# Fitting an antibody to a PhiH1 repressor-like protein

Our target is a PhiH1 repressor-like protein from Halobacteria.

Here is its sequence: MDESTTDASDEPAAETESENEAEQETDAEWMDPADKPILEFLQSEDAFEPSQLDEAGLCPGNFGAYRCRELTKYGLLNNPMTGVYEVSERGEQYLDGELDPSELEPDE

And here is our starting antibody Fv: VH: QVQLVQSGAEVKKPGASVKVSCKASGYTFTDHYIHWVRQAPGQGLEWMGYINPKSGKAKYNEKFRGKATMTSDTSASTAYMELSSLRSDDTAVYYCARYDKKEEVLAYWGQGTTVTVSS VL: DIVMTQSPSTLSASVGDRVTITCKASQDIDSYLAWYQQKPGKAPKLLISDASKLASGVPSRFSGSGSGTEFTLTISSLQPDDFATYFCQQGSKPPMTFGQGTKLEIK

Co-folded model of the target and the binder:
Amino acid sequence: MDESTTDASDEPAAETESENEAEQETDAEWMDPADKPILEFLQSEDAFEPSQLDEAGLCPGNFGAYRCRELTKYGLLNNPMTGVYEVSERGEQYLDGELDPSELEPDE
Amino acid sequence: QVQLVQSGAEVKKPGASVKVSCKASGYTFTDHYIHWVRQAPGQGLEWMGYINPKSGKAKYNEKFRGKATMTSDTSASTAYMELSSLRSDDTAVYYCARYDKKEEVLAYWGQGTTVTVSS
Amino acid sequence: DIVMTQSPSTLSASVGDRVTITCKASQDIDSYLAWYQQKPGKAPKLLISDASKLASGVPSRFSGSGSGTEFTLTISSLQPDDFATYFCQQGSKPPMTFGQGTKLEIK
Repeated sequence: MDESTTDASDEPAAETESENEAEQETDAEWMDPADKPILEFLQSEDAFEPSQLDEAGLCPGNFGAYRCRELTKYGLLNNPMTGVYEVSERGEQYLDGELDPSELEPDE
Repeated sequence: QVQLVQSGAEVKKPGASVKVSCKASGYTFTDHYIHWVRQAPGQGLEWMGYINPKSGKAKYNEKFRGKATMTSDTSASTAYMELSSLRSDDTAVYYCARYDKKEEVLAYWGQGTTVTVSS
Repeated sequence: DIVMTQSPSTLSASVGDRVTITCKASQDIDSYLAWYQQKPGKAPKLLISDASKLASGVPSRFSGSGSGTEFTLTISSLQPDDFATYFCQQGSKPPMTFGQGTKLEIK
């Protein structure tokens, strides 16, 4: 389960695990594999705090907070107040496949 | 310069509704969230929620869910807050404020709209 | 909800005095604290953001300090224009919450 793959691309443990980390490519160099799941969670839940990502098992809260700040800098999230995020119009376009995130540049 | 100009004072009877307006100028209206805050007579400030003026999506302090409805009109650069089923304890000054995401604070405030509910 | 407790509730002082107002949060809010000044019949005016950052146009006699759960607003030399009510506000976690206010009166 090492490198070959019975699955066109798998490795597991319950296991279908081993390909997961190495194979989680992103849609842009600046992105993290957690970013798309974060955006999807925030879109469907009206969720707004990174600790909710941890409670949902998506990522550690501190890492989620860091990624939410990065997603905001690139315009995929809005920040209506400290520690609160919602998916922006550009974030929805990205999730719909209508925007290439590699063309985004961060706001400082 | 950023300005938020609110509608004038209102006197209402219990059970009525009221819609407060907040007209923005000096910036691109759809680029910044508008928050609403109230202050009952002689009391402190209570955050009511915010609206994204571009999408119209609002988030409410649970205390005001069902009482307040926030909307916006991008063509008029105006945010609104409607209060329904008014009671005497809804008597307060209602403020709109623009969130500054760089400083992470409510930096610009409207002048306030006094709503008085009396029988 | 995060409870913000200000002290004192009322403060009497003379022009030229150094005054200090304290704000305590019921849980750690890091530095996400703002101070506002409010005069009768007027909207709150921002004085301090991020616990210690002076807002544009605010006189340098105002300063803020603190982090975590305890914060102070200091006016180094009180002026006649400073008679007002002062509020702290946490922006760390919704709902945003305010202290109950400190009324600063001239002696």

The site centres on a target loop carrying P80, M81, T82 and V84. Nearby lie the aromatic F48 and the acidic E49, E86 and E89. All structures and binding changes here are computed predictions, not lab measurements.

I write H: and L: for the antibody's heavy and light chains, each numbered sequentially; residues without a prefix belong to the target. Every mutant is made from, and compared with, the best design so far, which I call the reference.

## Around the target's P80 loop and F48

We begin in CDR-H3, with Y to M at position H:99. In silico, affinity declines relative to the reference. The tyrosine rests against P80 and M81 and hydrogen-bonds to both the backbone and side chain of T82. Methionine, lacking the ring and hydroxyl, keeps only M81, which probably explains the decline. E86 also trades its hydrogen bond with H:N52 for one with H:Y50.

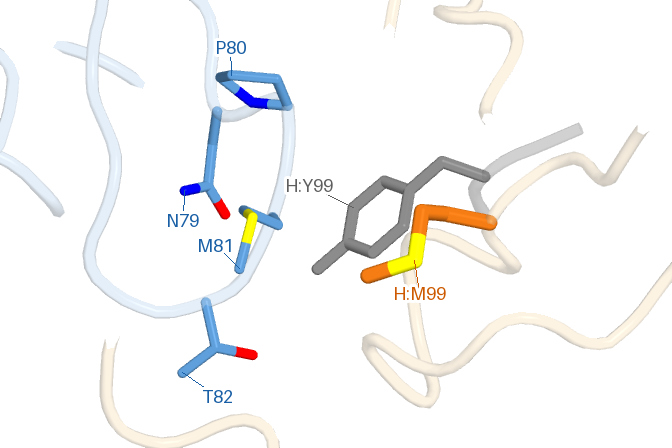
Y to M at H:99 near N79, P80, M81 and T82, with the old side chain gray, the new one orange and target residues blue. In every panel, a dashed line is a polar contact in that particular model; the text counts only contacts that most of the models share.

Next come D to S at position H:31 and P to R at position L:94. This mutant is predicted to be a far weaker binder. H:D31 has no stable contact, whereas the CDR-L3 proline nestles against F48, E49, M81 and V84. A long, charged arginine plausibly suits that largely nonpolar spot poorly, but the mutant cannot be placed reliably, and this pair alone cannot separate the swaps.

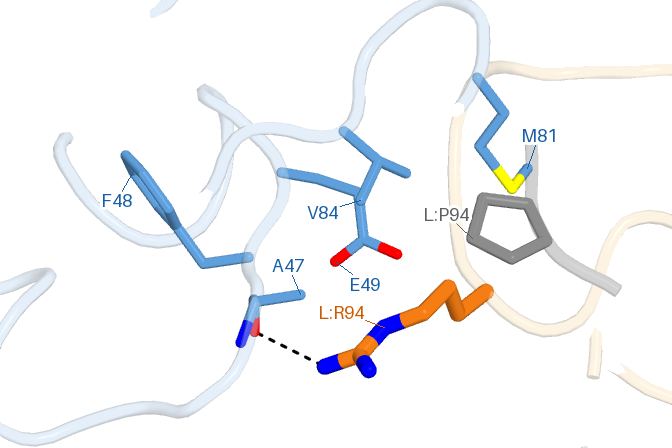
P to R at L:94, with A47, F48, E49, M81 and V84.

Now we evaluate K to Y at position H:57 with P to V at position L:94, and modelled binding is far looser. The CDR-H2 lysine only grazes E86 in the reference. Valine stays nonpolar but gives up proline's backbone constraint, which may shape the loop. With no trustworthy binding geometry, either swap could be responsible.

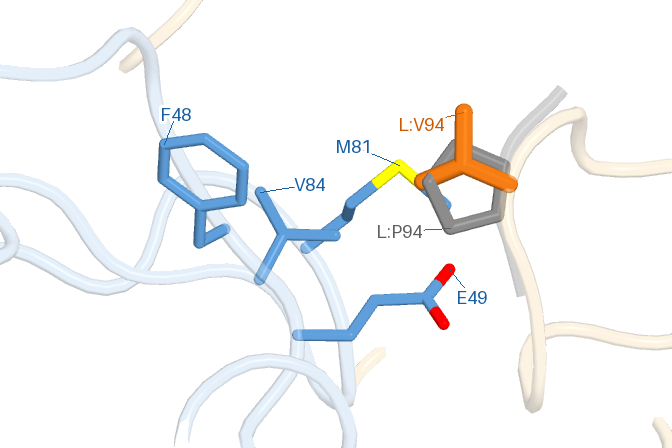
P to V at L:94, with F48, E49, M81 and V84.

Here is the call for Y to F at position H:99 with S to D at position L:92: predicted binding is down. Phenylalanine still covers P80 and M81, but the hydrogen bonds to T82 disappear. L:92 merely brushes the target before and after, so I suspect the missing hydroxyl, although the swaps come together.

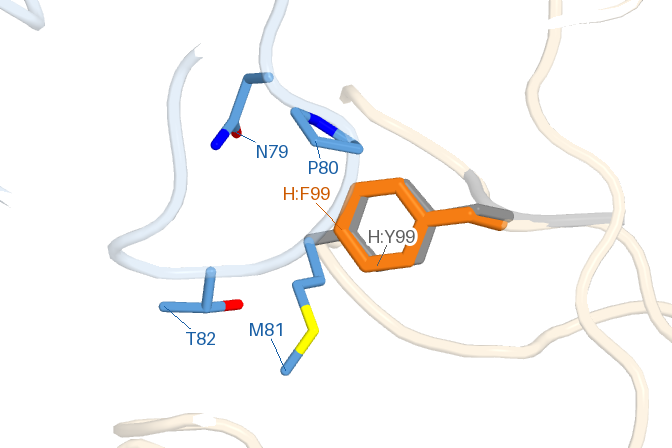
Y to F at H:99, with N79, P80, M81 and T82.

In CDR-H1, take Y to R at position H:33. Computed affinity falls steeply. The tyrosine lies against N78, P80 and E86, and hydrogen-bonds to E86. You might expect arginine to welcome a nearby glutamate, yet no dependable pose emerges. My inference is that charge cannot replace the ring's fit.

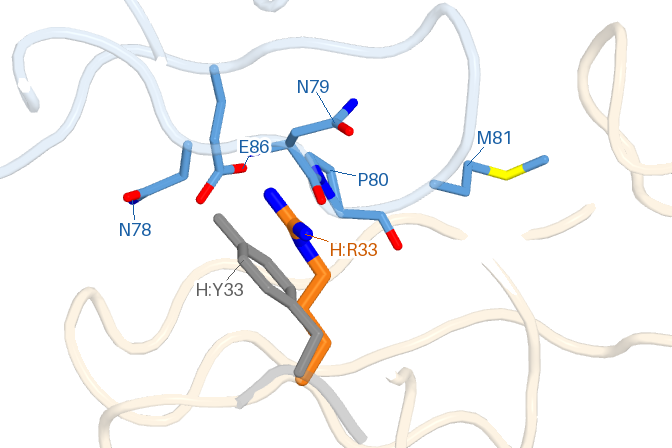
Y to R at H:33, laid onto the reference's pose, with N78, N79, P80, M81 and E86.

Now consider P to R at position L:94 alone. It is predicted to be a weaker binder. Arginine keeps F48 but loses E49, M81 and V84. The heavy chain changes partners too: H:K57 and H:K59 gain salt bridges to E92 and E86, while H:K54 loses E89. Those new bridges apparently do not compensate. The drop is milder than when serine at H:31 accompanies this swap, suggesting that the serine adds a cost its contacts do not explain.

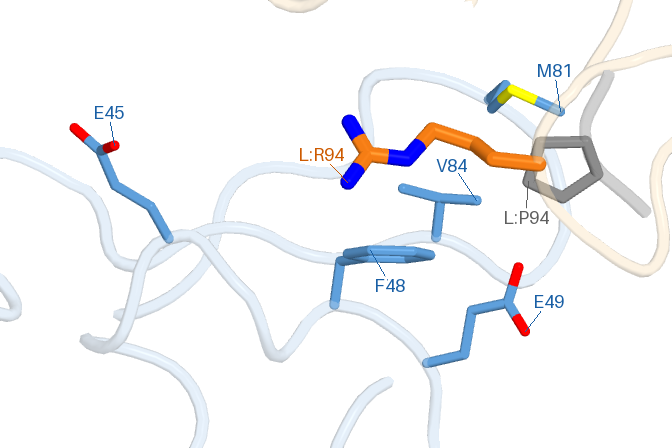
P to R at L:94, with E45, F48, E49, M81 and V84.

## CDR-H2 and its neighbours

We turn to H to L at position H:35 with K to D at position H:54, and the modelled result is a looser binder. Leucine touches M81 but cannot make histidine's hydrogen bond to the P80 backbone. Aspartate reverses the charge that paired with E89, and that salt bridge goes. H:Y99 also loses P80 and the T82 backbone. Both swaps could contribute, and the starting design remains our reference.

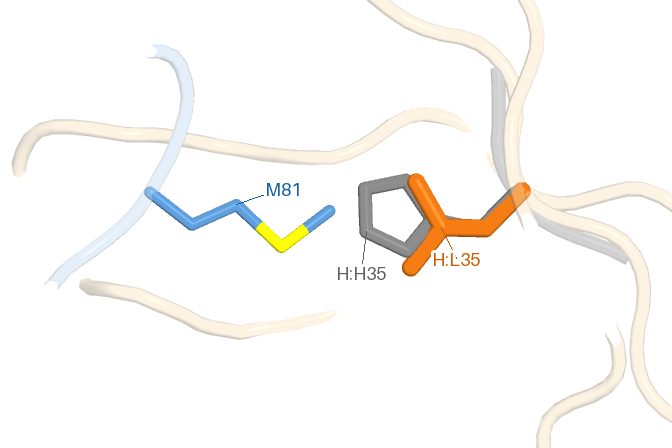
H to L at H:35 beside M81, with the old binder laid onto the new pose.

The call for Y to F at position H:50 with A to T at position H:58 is that predicted binding is up. Where tyrosine touches only P80, phenylalanine reaches F48, P80, M81 and V84. Shedding the hydroxyl may let the ring settle into this hydrophobic patch. H:H35 also gains M81, and H:S55 gains a hydrogen bond to E86. The threonine just skims F48, though it may share the credit. Both swaps enter the reference.

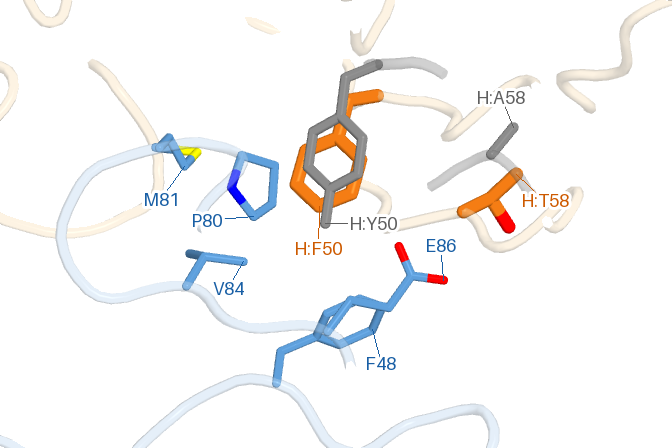
Y to F at H:50 and A to T at H:58, with F48, P80, M81, V84 and E86.

Next are S to Y at position H:55 and Y to N at position H:99. In silico, affinity declines sharply. At H:55, the bond to E86 gives way to packing and a backbone hydrogen bond at E89. At H:99, a ring covering P80 and M81 becomes a small amide that hardly reaches P80, and H:H35 lets go of both residues. The gains at E89 seem unable to offset these losses.

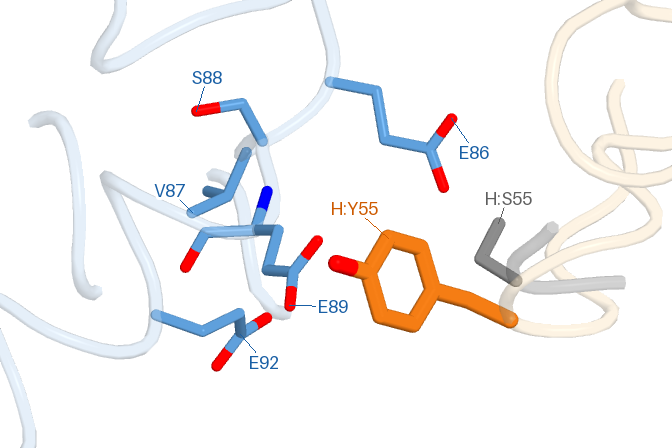
S to Y at H:55, with E86, V87, S88, E89 and E92.

Take F to N at position H:50 with N to S at position H:52. This is expected to be a far weaker binder. A polar amide replaces the ring on the hydrophobic patch, while a shorter side chain replaces the asparagine bonded to E86. Either could hurt, but the pose is too uncertain to read new contacts.

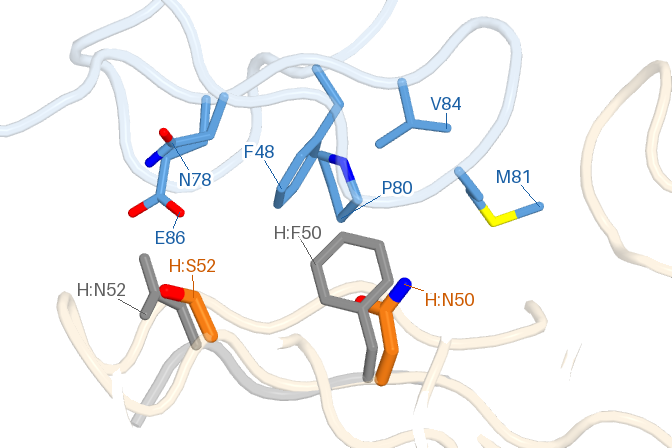
F to N at H:50 and N to S at H:52, laid onto the reference's pose, with F48, N78, P80, M81, V84 and E86.

## The rim and the patch it surrounds

Now we evaluate D to N at position H:31 with Y to T at position L:32, and the modelled binder is tighter. Neither new residue holds a steady contact, and the old CDR-L1 tyrosine only grazes T82. Elsewhere, H:K101 gains packing against N79 and H:E104 a hydrogen bond to T82, while L:P94 loses M81. The benefit may be indirect, perhaps through how CDR-H3 sits. We carry both swaps forward.

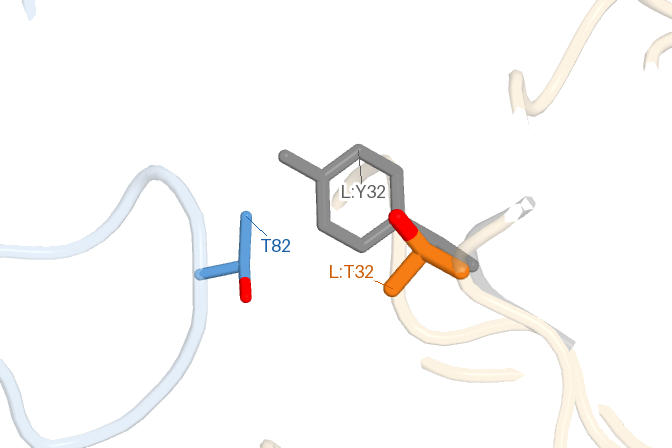
Y to T at L:32, with T82.

Here is the call for K to V at position H:57 with P to A at position L:94: predicted binding is far down. In this reference, the lysine hydrogen-bonds to the backbones of L42 and S44 and lies along E45, F48 and E86. Valine, short and without an amine, retains only E86. Alanine exchanges proline's E49 and V84 contacts for M81. Both losses may matter.

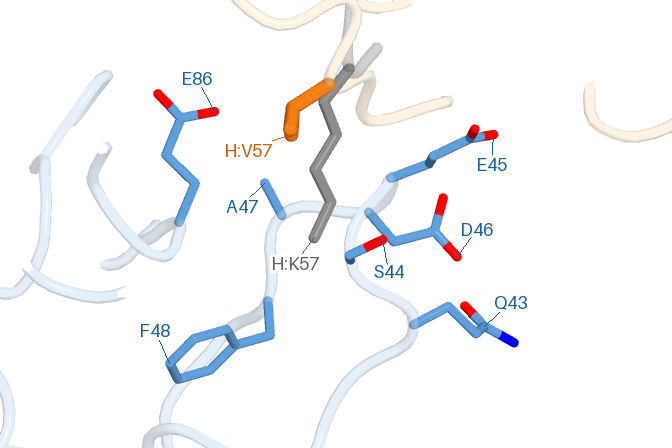
K to V at H:57, with Q43 through F48 and E86.

In CDR-H3, take E to R at position H:103. Computed affinity improves over the reference. Neither side chain touches the target steadily, so contacts do not explain this. The target is rich in acidic residues, and replacing a negative charge with a positive one may help at a distance. This mutant becomes the reference.

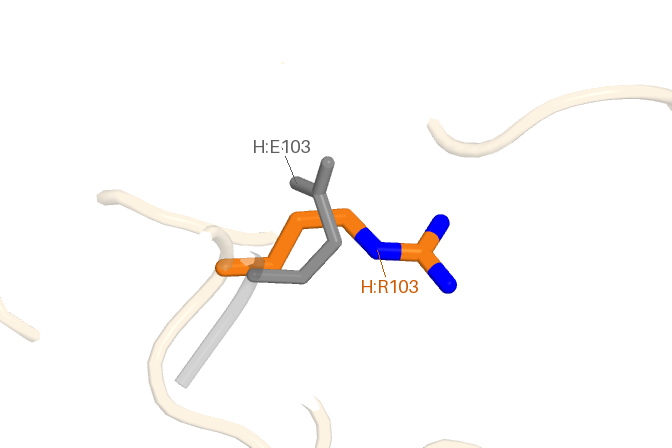
E to R at H:103, with no target residue close enough to draw.

Next come F to Y at position H:50 and K to S at position H:102. The mutant is predicted to be a weaker binder. With the hydroxyl restored, the ring loses F48, while H:S55 and H:K57 lose their hydrogen bonds to E86 and L42, respectively. That fits a preference for phenylalanine. H:102 has no lasting contact either way, but removing its positive charge could also cost something.

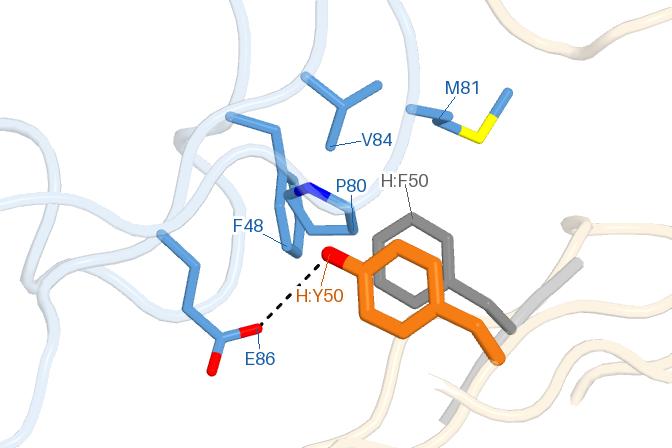
F to Y at H:50, with F48, P80, M81, V84 and E86.

We now evaluate S to D at position L:92 alone, and modelled binding is about as tight as the reference's. Both side chains only brush T82, and the swap is not kept. This strengthens our suspicion that phenylalanine at H:99 causes the decline when paired with it, although the background has since changed.

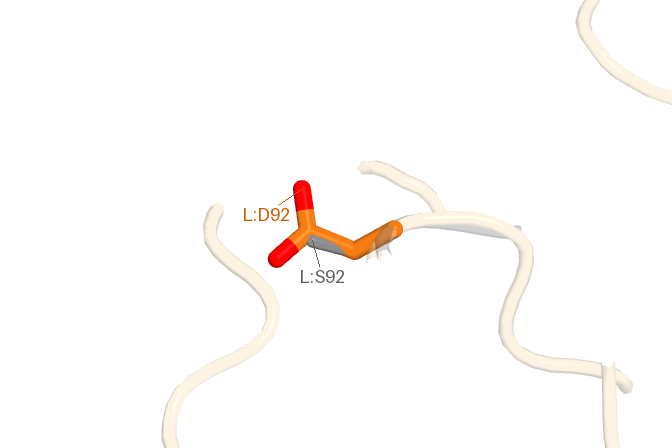
S to D at L:92, with no target residue close enough to draw.

## The whole interface

The best design combines Y to F at H:50, A to T at H:58, D to N at H:31, Y to T at L:32 and E to R at H:103. Its predicted binding is far better than the starting design's, and its interface is modelled with confidence.

Here is its sequence: VH: QVQLVQSGAEVKKPGASVKVSCKASGYTFTNHYIHWVRQAPGQGLEWMGFINPKSGKTKYNEKFRGKATMTSDTSASTAYMELSSLRSDDTAVYYCARYDKKREVLAYWGQGTTVTVSS VL: DIVMTQSPSTLSASVGDRVTITCKASQDIDSTLAWYQQKPGKAPKLLISDASKLASGVPSRFSGSGSGTEFTLTISSLQPDDFATYFCQQGSKPPMTFGQGTKLEIK

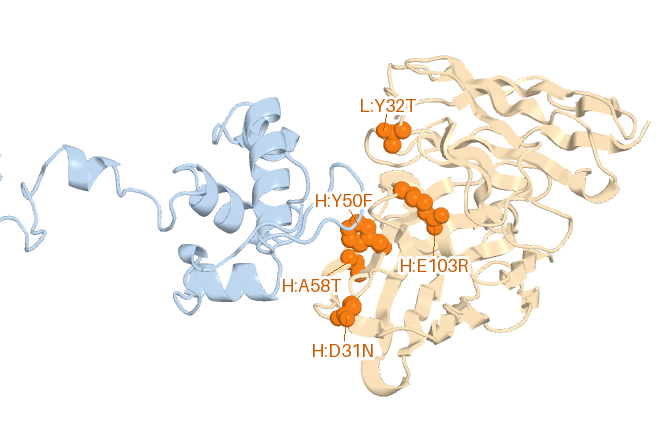
The final complex, with the target pale blue, the binder pale orange and side chains that differ from the start as orange spheres.

So what does this target want? The predictions favor aromatic rings around P80: phenylalanine at H:50 on the hydrophobic patch, and tyrosine at H:33 and H:99, where hydroxyls find partners in N78, E86 and T82. They favor proline at L:94, and designs that keep H:H35 bonded to the P80 backbone.

Around that core, the favored design offers E86 small hydrogen-bonding side chains, H:N52 and H:S55. Lysines at H:54 and H:59 pair with E89 and E49, H:K57 reaches the L42 and S44 backbones, and arginine is preferred to glutamate at H:103.

The predictions argue against giving up those rings, replacing the proline, or putting arginine at H:33 or L:94. Added positive charge appears to belong at the rim, leaving the core's packing intact.